# Editing a nanobody against the GntR-family regulator YhcF

An asparagine, just after a proline at the start of a helix, sat at the heart of this site on YhcF, a DNA-binding transcriptional regulator from Bacteroidota. All structures and outcomes here were computed, and none was tested experimentally.

Target: MEFKDKQSIYLQIADYICEQILLGKWPPNERIPSVRDLGGMLEVNPNTIMRTYDFLQNKEIIFNKRGIGYSVSEDAQQRILLYKKERFLESELPEVFKTLYLLNITMDEVETLYKQFVVDTFPLNN

Starting nanobody: QVQLQESGGGLVQAGGSLRLSCAASGSNFSTYDTDWDRQAPGKQRELVATINSKGSTEYADSVKGRFTISRDNAKNTVYLQMNSLKPEDTAVYYCNALVYDPDGDGYEYWGQGTQVTVSS

The two are predicted to dock like this:
Amino acid sequence: MEFKDKQSIYLQIADYICEQILLGKWPPNERIPSVRDLGGMLEVNPNTIMRTYDFLQNKEIIFNKRGIGYSVSEDAQQRILLYKKERFLESELPEVFKTLYLLNITMDEVETLYKQFVVDTFPLNN
Amino acid sequence: QVQLQESGGGLVQAGGSLRLSCAASGSNFSTYDTDWDRQAPGKQRELVATINSKGSTEYADSVKGRFTISRDNAKNTVYLQMNSLKPEDTAVYYCNALVYDPDGDGYEYWGQGTQVTVSS
């Protein structure tokens, strides 16, 4: 029996940052918190934030400009969506499908639950 | 400019212990945030343990309970005490210092690494 690897904390922080960008809280071309400031805000050692920023920069989601700091890339939302969609469909969704199959949950049930989840979680016109 | 020199690596039997040291140059060592990373043959470098300038530590799950990171600001040195070593711990171990610019963004400095080999 194989146990799933726990995702490293710097990748968990990367997911948090990607979510902020996708939700529009961190707009393209705008400065994001410094390594030290984000470490303080999340109560995480700055070296872990540095690994997070290295990962995001390698994916071209953020960029660094000397004397200015880190900022969100112009096309960050597109890059995040492609990256996270591919990872989810290949890595996570098969396990969800297996569970749905074993529990005899139909796709009609999933569609209904998804539509309600969106309404409940992301109210568009408060 | 910061220079880092690791020492203390070597060959050890499984279940044994090693203590790595990282001597840092620089007048502001007490303000550096430091870590140990490792890279096994054919694998990506991974973060092993961190200790910030305030002494707060974080560890990779694979080493929790076996490894202890510490620092001695008077000696400008970071240590990694490695106990209950396993063959999977075989890697080159790198010391890292994160040094800040005035805006709070960091620049990394790396040592040259020290080999740790754990035989079964």

Numbering is sequential along each chain, with no antibody scheme. Every edit is to the binder, and each mutant was built from and compared with the running best.

## Mutant 1: p.Asp33Met

Asp33 in CDR1 rested against target Pro46. The edit appeared to compromise predicted binding severely. No reliable pose emerged, perhaps because a long, nonpolar side chain fitted poorly beside the target's Asn45 and Asn47.

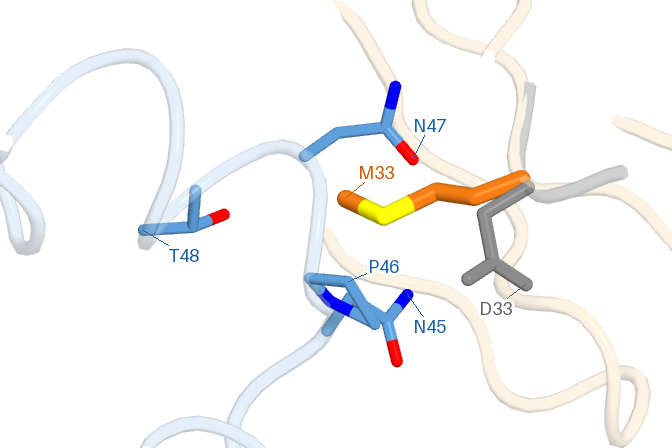
Binder p.Asp33Met laid onto the earlier pose near target Pro46 and Asn47, with the old side chain gray, the new one orange and target residues blue. The close-ups each come from a single predicted structure, whose polar contacts are dashed; the description keeps to bonds found in a majority of the models.

## Mutant 2: p.Thr34Lys, p.Glu58Thr, p.Asn96Leu, p.Leu98Gly

Thr34 grazed target Asn47, while Glu58 in CDR2 hydrogen-bonded to target Thr48 and the Asn45 backbone. In CDR3, Asn96 hydrogen-bonded to target Asn47, and Leu98 lay against target Pro46, Asn47 and Met50.

With these edits, the binder was predicted to bind far worse and had no dependable pose. Polar and nonpolar contacts were disturbed together, so blame could not be assigned.

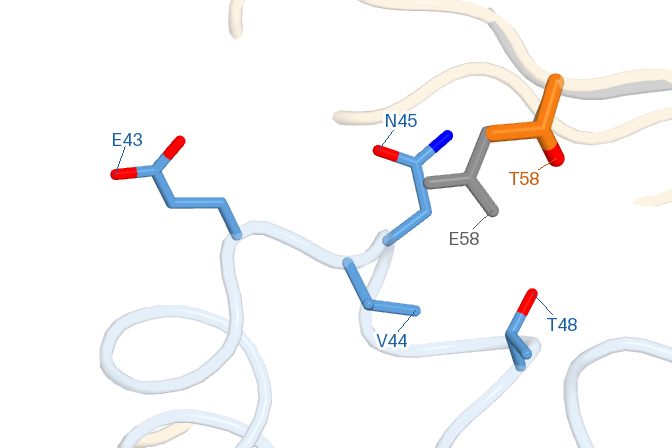
Binder p.Glu58Thr laid onto the earlier pose near target Val44, Asn45 and Thr48.

## Mutant 3: p.Leu98Val

This edit shortened the leucine covering target Pro46, Asn47 and Met50. The computed outcome was a steep decline, with no settled pose. Valine is also hydrophobic, but may have lacked the reach to fill that space with these neighbors.

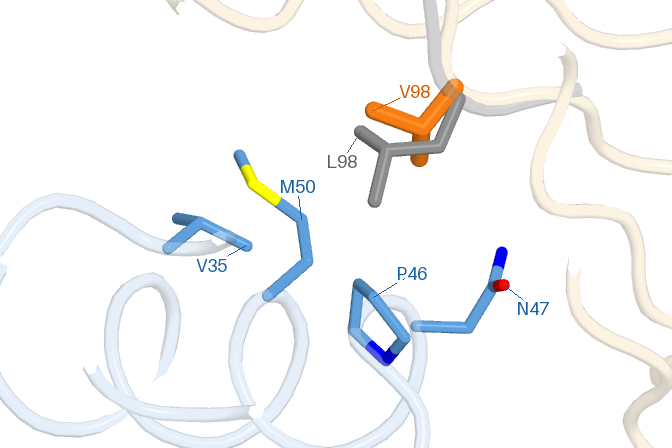
Binder p.Leu98Val laid onto the earlier pose near target Pro46, Asn47 and Met50.

## Mutant 4: p.Thr34Ile, p.Ile51Phe, p.Ser56Lys, p.Tyr107Lys

Thr34, Ile51 and Tyr107 brushed target Asn47, Asn45 and Arg66, respectively, and Ser56 made a backbone hydrogen bond with target Asn45. The set appeared to weaken predicted binding. The mutant could not be placed reliably, and those light contacts did not explain why.

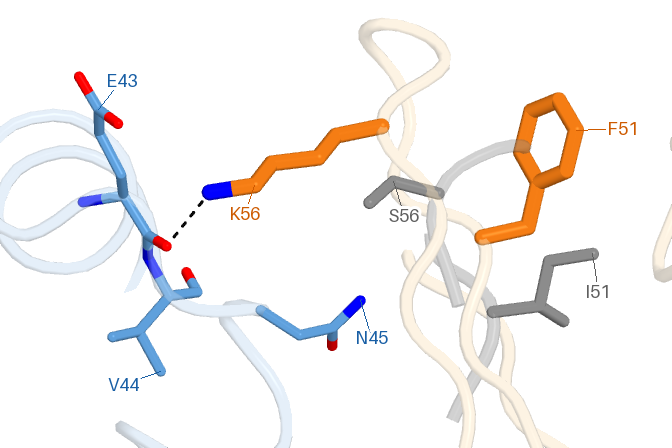
Binder p.Ser56Lys and p.Ile51Phe near target Glu43, Val44 and Asn45.

## Mutant 5: p.Asp103Arg

Asp103 in CDR3 only skimmed target Arg31, Ser34 and Gly67. With arginine there, the binder was predicted to bind better, and this became the running best.

Arg103 lay against target Gly67 and hydrogen-bonded to its backbone. Glycine leaves its backbone accessible, which probably suited a long hydrogen-bond donor.

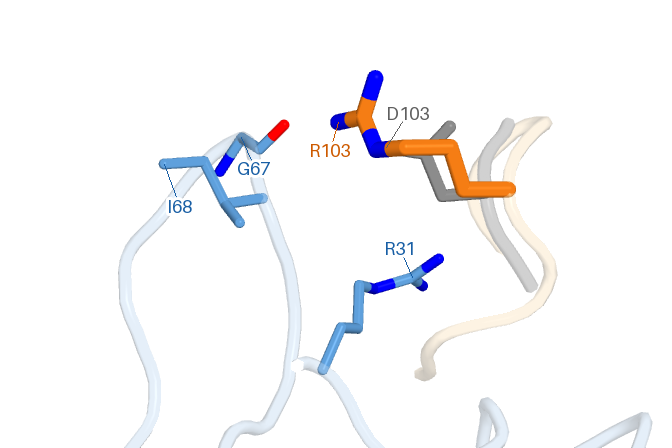
Binder p.Asp103Arg near target Arg31, Gly67 and Ile68.

## Mutant 6: p.Asp33Gln, p.Glu58Tyr, p.Arg103Ser, p.Asp105Glu

Asp33 touched target Pro46 and shared a backbone hydrogen bond with Asn47, while Glu58 held target Asn45 and Thr48, and Arg103 held target Gly67. Asp105 formed a salt bridge with target Arg31, leaned on Ser34 and Tyr70, and bonded to the Val35 backbone.

The modelled result was a large decline, without a credible pose. Even aspartate to glutamate moves a charge, but any of the four edits could have been responsible.

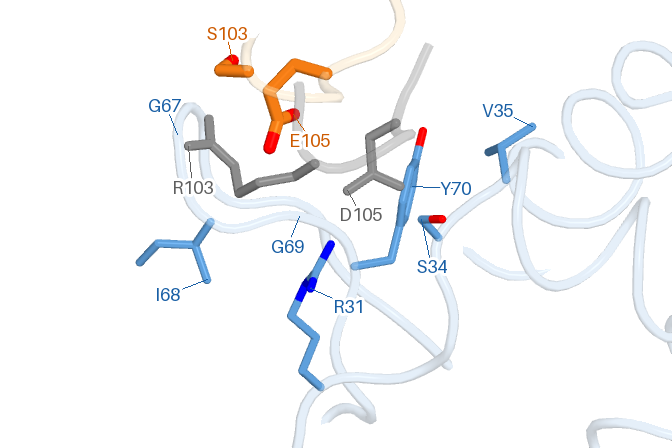
Binder p.Asp105Glu and p.Arg103Ser laid onto the earlier pose near target Arg31, Ser34, Gly67 and Tyr70.

## Mutant 7: p.Asp33Lys, p.Thr57Ser, p.Arg103Glu, p.Gly104Ala

Asp33 adjoined target Pro46 and Asn47, Thr57 grazed target Asn45, and Arg103 reached target Gly67. Gly104 paired backbone to backbone with target Arg36.

These edits appeared to damage predicted binding badly, leaving no reliable pose. Two charge reversals and a less flexible CDR3 were all possible causes.

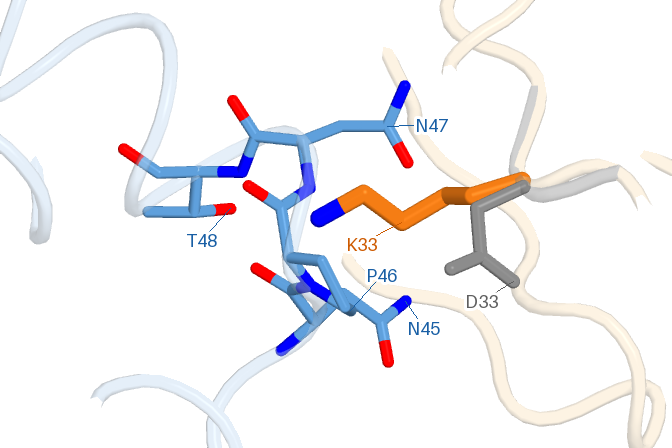
Binder p.Asp33Lys laid onto the earlier pose near target Asn45, Pro46 and Asn47.

## Mutant 8: p.Glu108Leu

Glu108 touched target Met50 and formed a salt bridge with Arg51, but sat near the like-charged target Asp54. With leucine, the binder was expected to bind much worse, and its pose was uncertain. In this setting, losing the salt bridge may have outweighed relieving the repulsion.

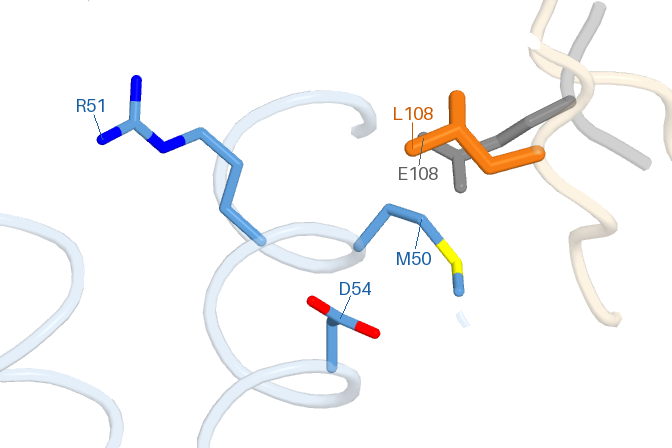
Binder p.Glu108Leu near target Met50, Arg51 and Asp54.

## Mutant 9: p.Asp33Trp, p.Glu58Trp, p.Tyr100Ile, p.Asp105Glu

Asp33 and Glu58 met the target's Asn45 to Thr48 stretch, Tyr100 lay on target Arg36 and Pro46, and Asp105 paired with target Arg31. The computed outcome was a sharp drop, with no trustworthy pose. Two bulky rings may have crowded the polar stretch, though neither was tested alone.

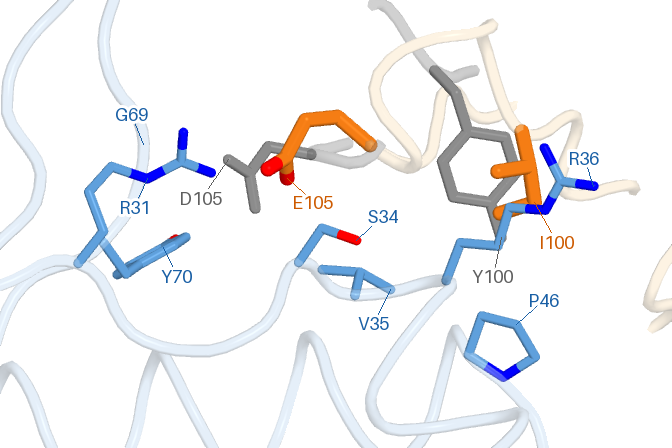
Binder p.Asp105Glu and p.Tyr100Ile near target Arg31, Arg36, Pro46 and Tyr70.

## Mutant 10: p.Leu98Val

Leu98 still covered target Pro46, Asn47 and Met50, now in a binder carrying Arg103. The edit again appeared to compromise predicted binding severely. No firm pose emerged, suggesting that the Gly67 contact could not offset the shorter side chain.

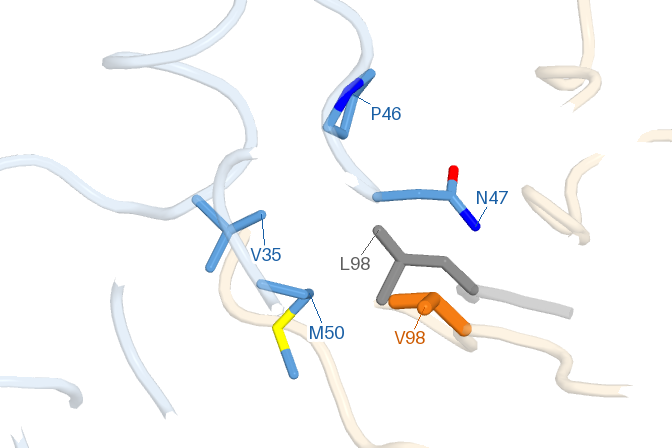
Binder p.Leu98Val near target Val35, Pro46, Asn47 and Met50.

## Mutant 11: p.Asp35Ser, p.Tyr100Trp

Asp35 hydrogen-bonded to target Asn47 and formed a salt bridge with Arg51, while Tyr100 rested on target Arg36 and Pro46. With both edits, the binder was predicted to bind better, and the pair joined Arg103 in the running best.

Ser35 still touched target Asn47 and hydrogen-bonded to Arg51. Trp100 kept tyrosine's contacts and added target Val35. Meanwhile, Gly104 lost its bond to target Arg36, and Asp105 let go of target Arg31 and Ser34. The broader ring may have compensated, but the two edits were never separated.

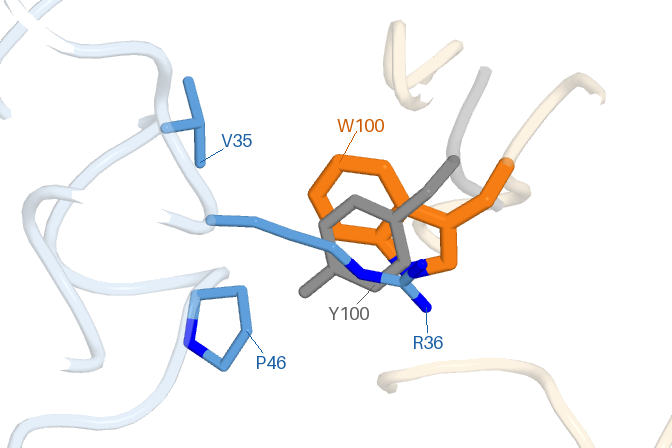
Binder p.Tyr100Trp near target Val35, Arg36 and Pro46.

## Mutant 12: p.Asp33Ser, p.Ser35Asn, p.Glu58Gln, p.Asn96Gln

Asp33, Ser35 and Asn96 all contacted target Asn47, and Glu58 bonded to target Asn45 and Thr48. The modelled outcome was a large decline, with no dependable pose. Every replacement was polar, suggesting that length or charge mattered as well as the ability to hydrogen-bond.

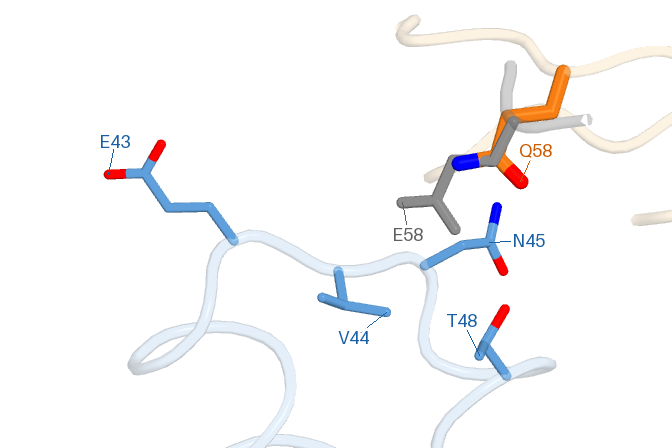
Binder p.Glu58Gln near target Val44, Asn45 and Thr48.

## Mutant 13: p.Thr31Ile, p.Asp33Gln, p.Ser35Asp, p.Arg103Ser

Thr31 had no steady contact, Asp33 met target Pro46 and Asn47, Ser35 bonded to target Arg51, and Arg103 touched target Gly67. The combination appeared to hurt predicted binding greatly and gave no reliable pose. Aspartate had been tolerated at position 35 earlier, which made the changes at 33 and 103 likelier suspects.

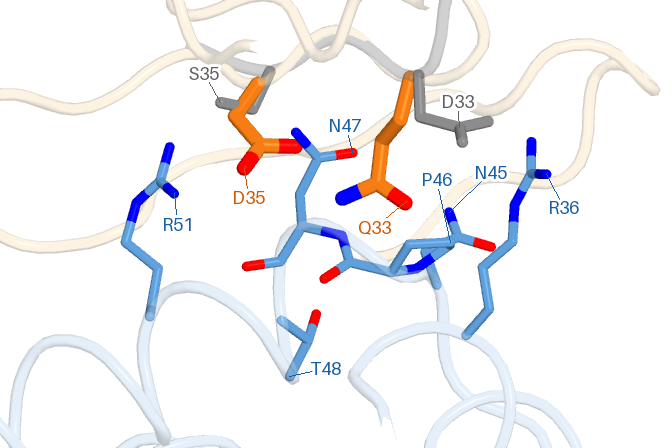
Binder p.Asp33Gln and p.Ser35Asp laid onto the earlier pose near target Pro46, Asn47 and Arg51.

## Mutant 14: p.Thr50Ile

Thr50 in CDR2 hydrogen-bonded to target Asn45 and touched Asn47. With isoleucine, the binder was expected to bind worse.

Ile50 touched both asparagines but had no hydroxyl to offer them, a likely reason for the decline. The pose shifted: Gly104 and Asp105 regained their lost contacts, while Asp33 and Ser35 lost contacts around target Pro46 and Asn47.

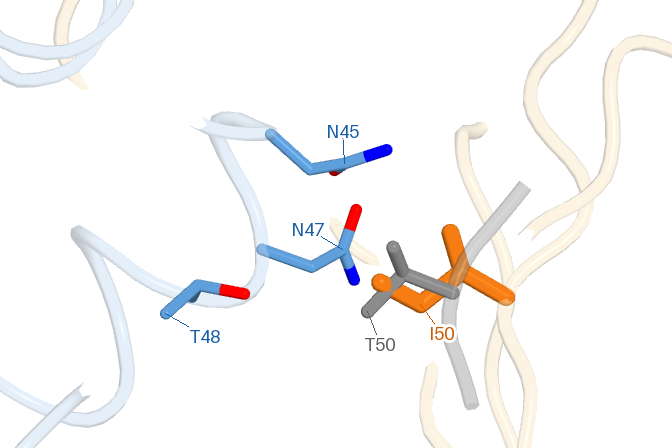
Binder p.Thr50Ile near target Asn45, Asn47 and Thr48.

## Mutant 15: p.Asn96Ala, p.Leu98Val, p.Tyr107Thr, p.Glu108Leu

Asn96 hydrogen-bonded to target Asn47, Leu98 lay on target Pro46 and Met50, and Tyr107 had no steady contact. Glu108 still paired with target Arg51, close to Asp54. The computed outcome was an improvement, and all four edits were kept.

The pose shifted. Val98 and Leu108 both settled against target Met50, with Leu108 also touching Asp54, while Ala96 and Thr107 grazed target Arg51 and Met50, respectively. Asp33 left target Pro46 and traded its backbone bond with Asn47 for a side-chain one. Ser35 lost touch with target Asn47, and framework Lys43 gained a salt bridge with target Asp5.

Val98 and Leu108 had each scored poorly alone, so their value probably depended on the accompanying edits and the new pose. No single edit could be credited.

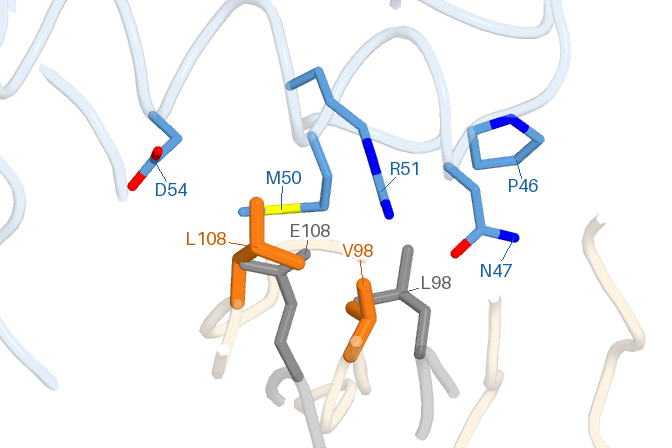
Binder p.Glu108Leu and p.Leu98Val near target Met50, Arg51 and Asp54.

## What this target wants from a binder

Mutant 15 was the best overall, predicted to bind far better than the start, with moderate confidence in its interface.

Final nanobody: QVQLQESGGGLVQAGGSLRLSCAASGSNFSTYDTSWDRQAPGKQRELVATINSKGSTEYADSVKGRFTISRDNAKNTVYLQMNSLKPEDTAVYYCAAVVWDPRGDGTLYWGQGTQVTVSS

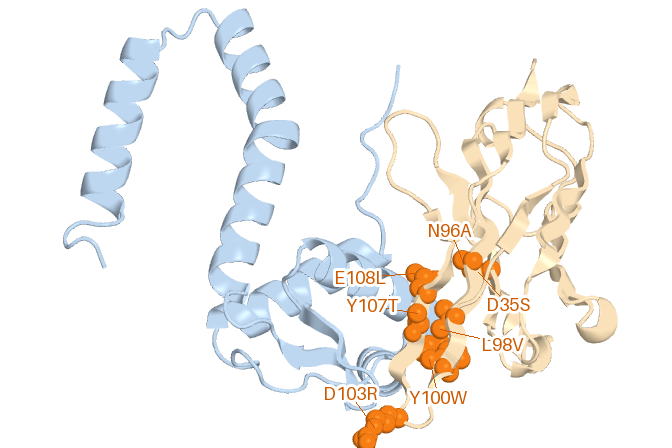
The final complex, with the target pale blue, the binder pale orange and side chains that differ from the start as orange spheres.

The predictions favored polar partners for the target's asparagines: Asp33 for Asn47 and Glu58 for Asn45. Target Arg51 took a hydrogen bond from Ser35 and a salt bridge from Asp37. Nonpolar packing came from Trp100, spanning target Val35, Arg36, Pro46 and Met50, with Val98 and Leu108 also on Met50.

In CDR3, they favored a long donor, Arg103, at the backbone of target Gly67. Beside it, Gly104 bonded to the target's Val35 and Arg36 backbone, and Asp105 paired with target Arg31. Framework Lys43 and Gln44 added contacts near the target's N-terminus.

The predictions argued against replacing Asp33 or Glu58, since every such mutant fared far worse, although only p.Asp33Met was tested alone. They also disfavored isoleucine in place of Thr50, and introducing Val98 or Leu108 singly. The hydrophobic cover over target Met50 was favored only as part of a combined change.